# A Nanobody Interface on a Cold Shock Domain-Containing Protein

The target was a cold shock domain-containing protein from Gammaproteobacteria, and the binder was a nanobody.

Target sequence: MSERHLGTVKWFNERKGYGFIAQENGDDVFVHYREIRGEGFKTLTEGQRVEFSLTTRDKGPAAEDVAPAD

Starting nanobody, numbered sequentially along the chain: QVQLQESGGGLVQAGGSLRLSCTVSGRTYDYGIRGWFRQAAGKGREFVAAMDVPDGEKYHTDSVKGRFTISKDSAKNTMYLQMNSLKPEDTAVYYCAHIGFSPDEDDVSIYINWGQGTQVTVSS

Structure prediction before any mutation:
């Protein structure tokens, strides 16, 4: 089971389908809309609280399986 | 495959200006984001500013809006961060980064490449 991290959406461009999440502790991380959990139109809103897993495959982290943290 | 080299860092007094440069070489994707991150001592790397490829839409984090401007010179394959009205809290190692990804909605691959960083120190 992957460790879950908490963060706040810093910005997300709905037309292009990507953005960045600020973690409470750690690097700001990239998010692609394909990683947003759910069906239909996948988007995030600036200031939204989220939980997610981090990829470790490349030299920098990106968010995976991004879901609301309410 | 992508190589990134930063330059332009240094020591500057508060209120001053610096321009950082990032020269990009090697094979790049047709789609992605090129930008600047910074890491202050004891903190994680913070997103500062970026441009997307190919259309060049710009993004700046709130704390630098109005003070920092990202730009590019496509002929030199160089990206710039103009930093004005510098404050001591801007002190950090600044990294150039390239985030490439495939446009295929069924098979998204994400590639992140970092430069080695350039120190910016703002004294009061």

Every structure and every outcome described here is a model's prediction; none was measured in an experiment.

## The CDR loops over Tyr18, Phe30 and Lys16

The first round paired two CDR3 substitutions, Asp106Ser and Ile110Val. In the starting design, Asp106 only grazed the target's Arg34, while Ile110 lay against Phe30, an aromatic residue on a target strand. The model judged the variant much less likely to bind, so the starting design remained the working design. It did not settle on a reliable placement, which leaves the new contacts unknown. Losing one charge and a little hydrophobic bulk does not clearly account for so large a drop.

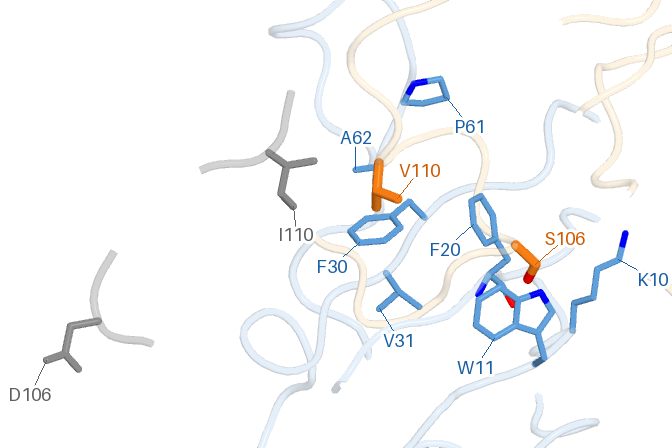
Close-up of Ile110Val and Asp106Ser, laid onto the earlier design's pose, with old side chains in gray, new ones in orange and target residues, including Trp11, Phe30 and Ala62, in blue. Dashes in these pictures mark polar contacts in a single prediction; only those that persist from model to model count as bonds in the text.

The next round combined Ile33Thr in CDR1 with Asp52Thr and Asp55Asn in CDR2. Ile33 had packed against the target's Tyr18 and Phe30. Asp52 and Asp55 had each formed a salt bridge with Lys16, on a target loop, and Asp52 had also hydrogen-bonded to Tyr18. The triple variant was expected to reduce affinity greatly, and the working design was kept. Its binding arrangement could not be predicted with confidence. A plausible reason is the removal of two negative charges facing Lys16, although the polar Thr33 may also have contributed.

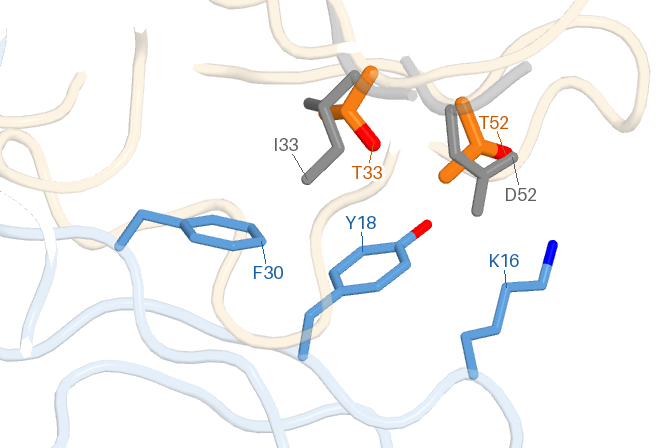
Close-up of Ile33Thr and Asp52Thr, laid onto the earlier design's pose, with the target's Lys16, Tyr18 and Phe30.

Phe101Trp was then tried alone. Phe101, in CDR3, had rested on three target residues: Tyr18, Phe30 and His32. By the model, the variant was much less likely to bind, and Phe101 stayed. No dependable pose emerged for Trp101. Tryptophan is also aromatic but larger, so it may not have fitted the loop as it stood.

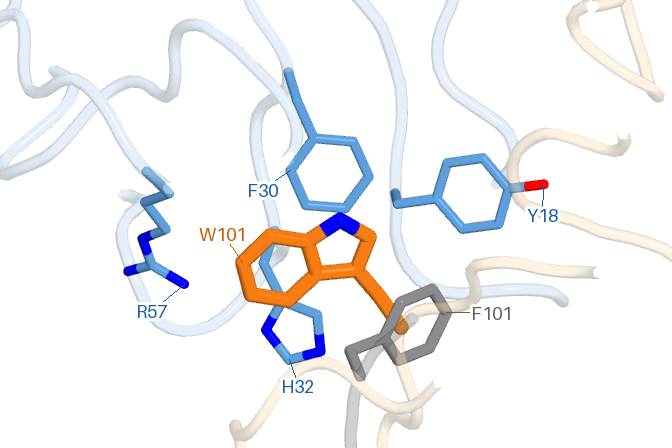
Close-up of Phe101Trp with the target's Tyr18, Phe30, His32 and Arg57.

## The acidic edge of CDR2

Asp55Glu and Glu57Asn were made together. Asp55 had packed against and formed a salt bridge with the target's Lys16; Glu57 had bridged to both Arg15 and Lys16 and hydrogen-bonded to Asn13. The pair was predicted less likely to bind, and the working design did not change. The model gave no trustworthy placement for either new side chain. The extra length at 55 or the lost charge at 57 could be involved, but the round cannot separate them.

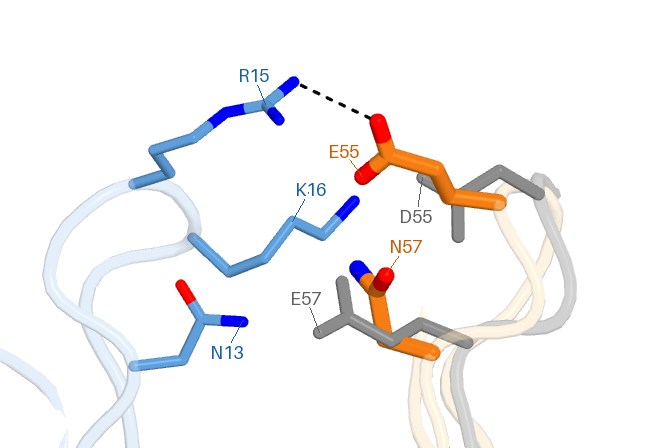
Close-up of Asp55Glu and Glu57Asn with the target's Asn13, Arg15 and Lys16.

The same two positions, with the same starting contacts, next received Asp55Trp and Glu57Trp. This version was expected to reduce affinity severely and was set aside. Again, the interface was too uncertain to read. Replacing both acids with bulky, uncharged side chains probably suited the basic Arg15 and Lys16 poorly.

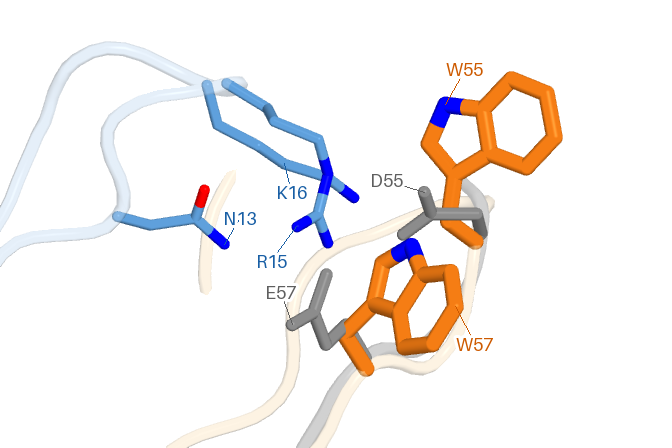
Close-up of Asp55Trp and Glu57Trp, laid onto the earlier design's pose, with the target's Asn13, Arg15 and Lys16.

## CDR3 from Arg34 to Lys59

Another round joined Asp30Ser in CDR1 to Glu105Asp and Ile110Thr in CDR3. Asp30 had no steady contact with the target, Glu105 made a backbone hydrogen bond to Arg34, and Ile110 packed against Phe30. The predicted likelihood of binding hardly moved, so the working design was retained. Ser30 still made no steady contact, Asp105 formed a salt bridge with Arg34, and Thr110 reached both Phe30 and Ala62. Phe101, however, lost its packing on His32. These gains and losses may have offset one another.

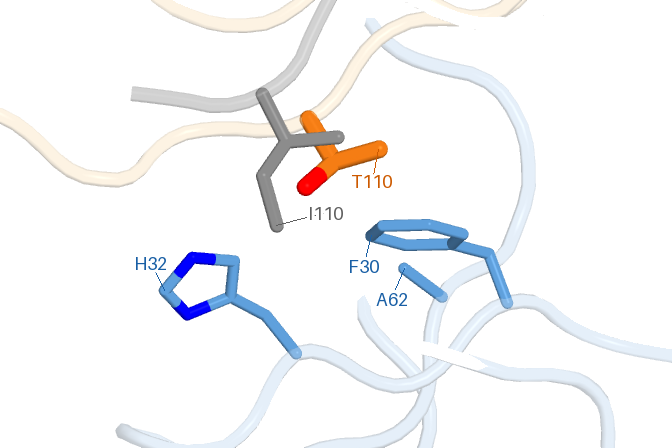
Close-up of Ile110Thr with the target's Phe30, His32 and Ala62.

Tyr111Asp, also in CDR3, was a single substitution at a position without steady target contact. It made the design more likely to bind, by the model, and was carried forward into the working design. Asp111 came only lightly against the target's Lys59, while Glu57 lost its salt bridge with Lys16. A smaller, polar residue may simply suit this sparsely contacted position better than a bulky tyrosine.

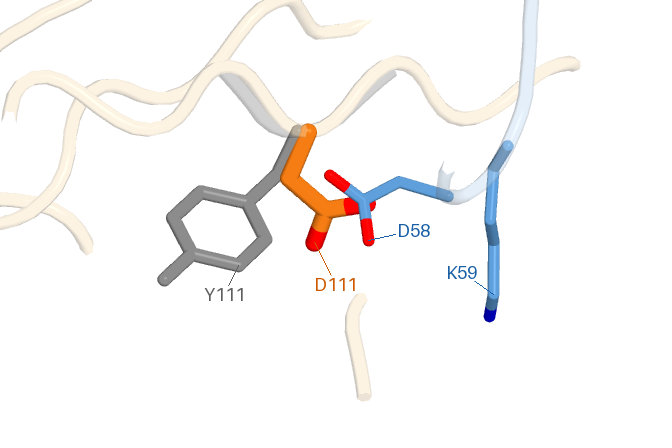
Close-up of Tyr111Asp with the target's Asp58 and Lys59.

## CDR2 and CDR3 together

Asp52Arg, Glu105Lys and Ile112Thr came as a set. In the working design, Asp52 held a salt bridge with Lys16 and a hydrogen bond to Tyr18, Glu105 lightly touched Arg34, and Ile112 packed on Gly60 in a target loop. The set was predicted to be far less likely to bind and was not adopted. With no reliable pose, its contacts remain unknown. Like-charge repulsion is a reasonable suspicion, since Arg52 and Lys105 would place positive charges near Lys16 and Arg34.

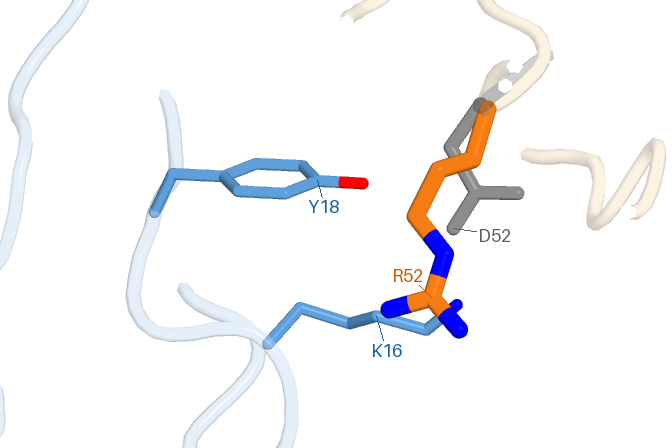
Close-up of Asp52Arg, laid onto the earlier design's pose, with the target's Lys16 and Tyr18.

The following set was Asp52Gln, Ile99Met and Phe101Ile. Asp52 had the same two contacts as before, Ile99 packed on Phe20 and Phe30, and Phe101 packed on Tyr18 and Phe30. The model expected a large reduction in affinity, leaving the working design in place. Gln52 still hydrogen-bonded to Tyr18 and lay against Lys16, but without a salt bridge. Met99 kept only Phe20, Ile101 kept both its partners, and the framework residue Phe47 lost Phe20. The missing charge at 52 may have mattered, though three changes were made at once.

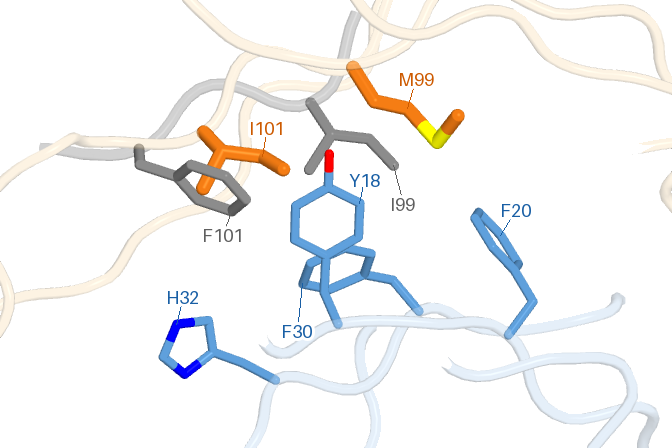
Close-up of Phe101Ile and Ile99Met with the target's Tyr18, Phe20, Phe30 and His32.

## CDR3 and CDR1 over the aromatic strands

Phe101Trp returned, now accompanied by Pro103Val and Ile112Phe. Phe101 touched Tyr18 and Phe30, Pro103 had no steady contact, and Ile112 packed on Gly60. Together these substitutions were expected to enhance affinity, and all three entered the working design. Trp101 packed on Tyr18, Phe30 and His32 and hydrogen-bonded to His32. Val103 packed on Arg34, and Phe112 spread over Phe30, Lys59, Gly60 and Pro61. Ile110 gained Ala62, while the framework residue Arg45 lost its packing on Asp27. The broader hydrophobic and aromatic contact probably helped, but no single substitution can be credited.

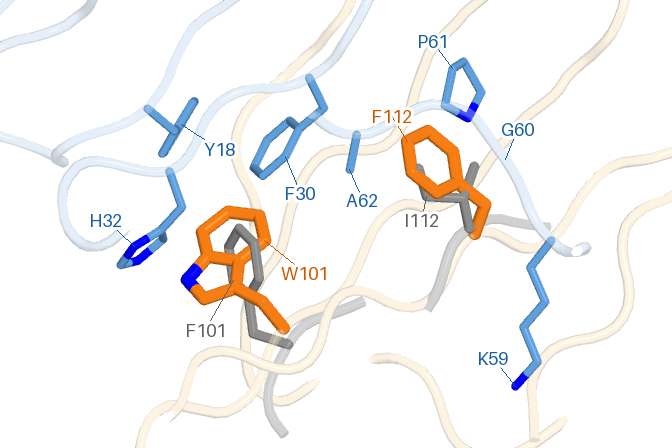
Close-up of Ile112Phe and Phe101Trp with the target's Tyr18, Phe30, His32, Lys59, Gly60, Pro61 and Ala62.

Ile33Leu in CDR1 was paired with Ser109Asp in CDR3. Ile33 packed on Tyr18 and Phe30; Ser109 only skimmed the target's Arg57. The model rated the pair more likely to bind, and both residues were carried forward. Yet Leu33 kept only Tyr18, and Asp109 had no steady contact. Arg45 regained its packing on Asp27, but the contacts do not explain the improvement convincingly.

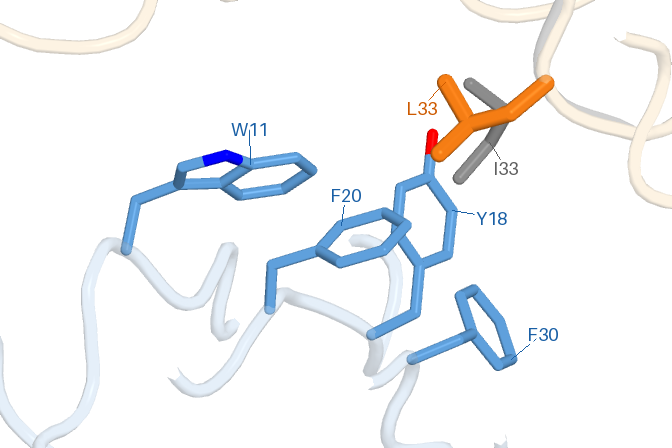
Close-up of Ile33Leu with the target's Trp11, Tyr18, Phe20 and Phe30.

Ser102Glu altered a CDR3 residue that had no steady target contact. The predicted affinity was essentially unchanged, and Ser102 was kept. Glu102 also made no steady contact, consistent with a position that has little direct role.

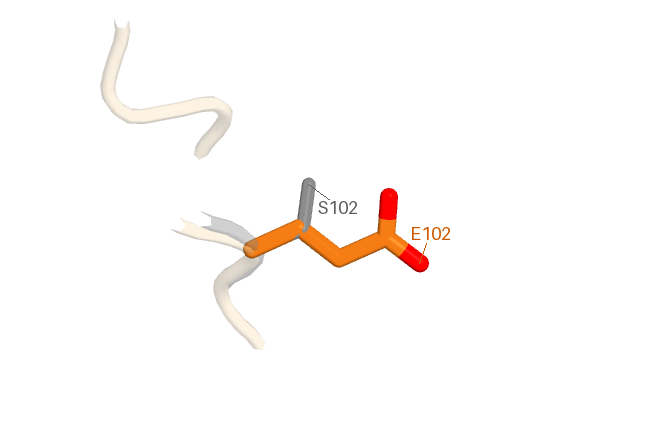
Close-up of Ser102Glu, with no target residue close enough to be drawn.

## Lys16, Phe30 and the edges of the site

Asp52Leu tested the CDR2 position alone. Asp52 packed on Lys16, formed a salt bridge with it and hydrogen-bonded to Tyr18. The substitution was expected to reduce affinity, so Asp52 stayed. Leu52 packed only on Tyr18; nearby, Tyr59 lost its contacts with Tyr18, and Arg45 lost its packing on Asp27. An uncharged leucine cannot replace the salt bridge with Lys16, which is a likely part of the cost.

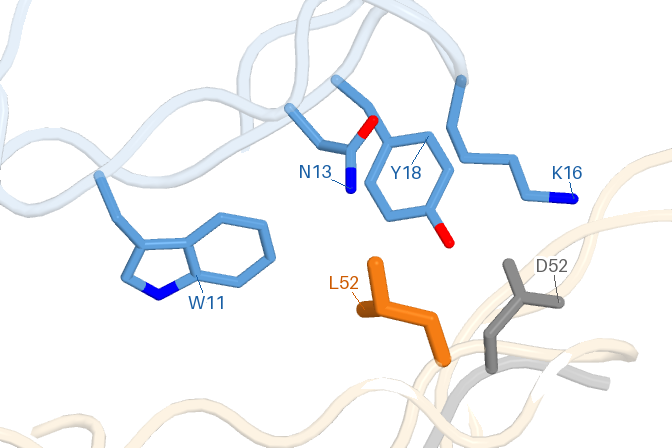
Close-up of Asp52Leu with the target's Trp11, Asn13, Lys16 and Tyr18.

Ile99Ser and Ile110Leu were introduced together in CDR3. Ile99 had packed on Phe20 and Phe30, and Ile110 on Phe30 and Ala62. This pair was less likely to bind, by the model, and was not carried forward. Ser99 lost all steady contact, Leu110 kept only Phe30, and Trp101 lost His32. New contacts from Asp55 and Glu57 to Lys16, and from Phe112 to Phe20, did not make up the difference. The small, polar Ser99 was probably a poor match for two phenylalanines.

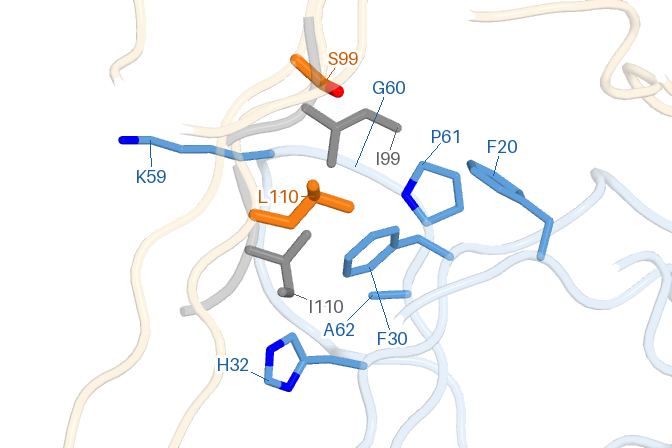
Close-up of Ile110Leu and Ile99Ser with target residues including Phe20, Phe30, His32 and Ala62.

Glu57Val removed a CDR2 acid that hydrogen-bonded to Asn13 and formed a salt bridge with Arg15. The model saw no real difference in binding, and Glu57 was retained. Val57 merely brushed Asn13 and Lys16, and Val103 lost Arg34, but Asp55 gained packing on Lys16. The remaining acids of CDR2 may have covered for the lost charge.

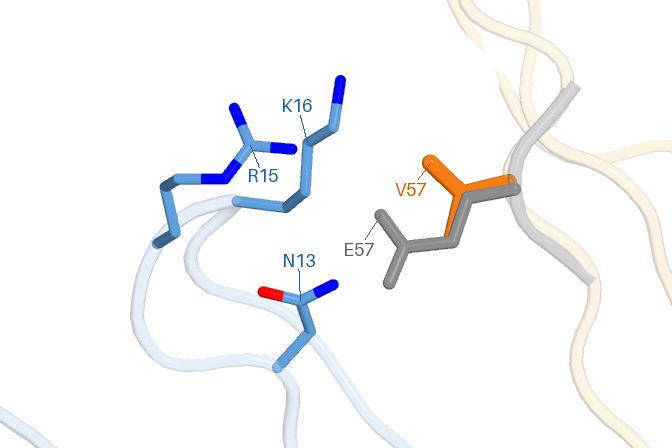
Close-up of Glu57Val with the target's Asn13, Arg15 and Lys16.

Asp106Ser was tried again, this time with Asp111Asn. Asp106 lightly touched Arg34, and Asp111 lightly touched Lys59. Predicted affinity stayed about level, and the working design stood. Both new residues kept the same slight contacts, suggesting that neither negative charge was essential here.

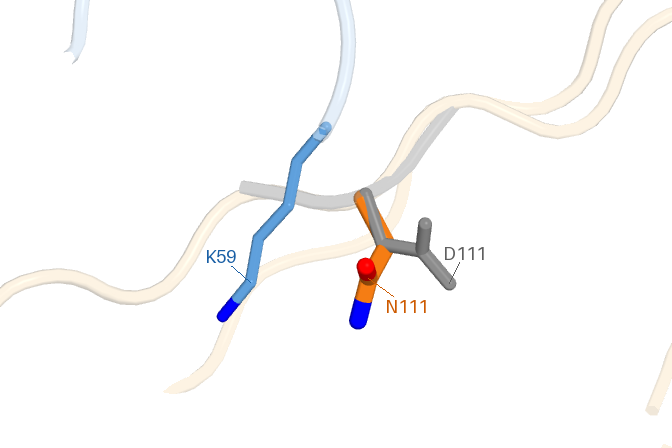
Close-up of Asp111Asn with the target's Lys59.

## The complete interface

The best design overall was therefore the one carrying Ile33Leu, Phe101Trp, Pro103Val, Ser109Asp, Tyr111Asp and Ile112Phe. It was predicted to be far more likely to bind than the starting nanobody, with a confidently modelled interface.

Final nanobody: QVQLQESGGGLVQAGGSLRLSCTVSGRTYDYGLRGWFRQAAGKGREFVAAMDVPDGEKYHTDSVKGRFTISKDSAKNTMYLQMNSLKPEDTAVYYCAHIGWSVDEDDVDIDFNWGQGTQVTVSS

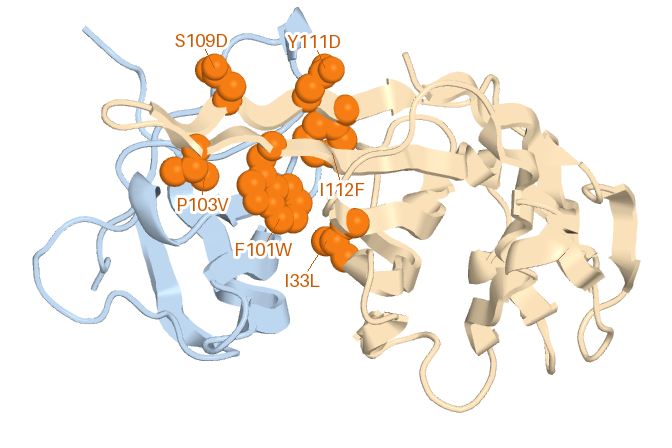
The whole final complex, with the target in pale blue, the binder in pale orange and the side chains that differ from the start as orange spheres.

## What this target wants from a binder

The predictions favor an acidic CDR2 facing the target's Lys16 and Arg15. Asp52 has the clearest support: leucine alone was unfavorable, and threonine, arginine and glutamine all appeared in losing combinations. Asp55 also looks worth keeping, although it was never tested alone. Glu57 is more replaceable, since valine changed little.

Against Tyr18, Phe20, Phe30 and His32, the predictions favor hydrophobic and aromatic side chains. Position 99 suits isoleucine better than serine or methionine, with the caution that both were tested in combinations. Position 101 favors an aromatic residue, but tryptophan depends on its setting: it failed alone in the starting design and succeeded alongside Val103 and Phe112. Phe112 offers broad contact around Gly60 and Pro61. Leucine is acceptable at 33, while position 110 gave no simple rule.

At the edges, Asp111 was favored over tyrosine, and positions 102 and 106 tolerated change in the later design. Positive charge near Lys16 or Arg34 is best avoided. The framework contacts from Arg45 to Asp27, Glu46 to Lys10, and Phe47 to Trp11 and Phe20 also belong to the modelled interface, but those residues were never varied, so their importance remains an inference.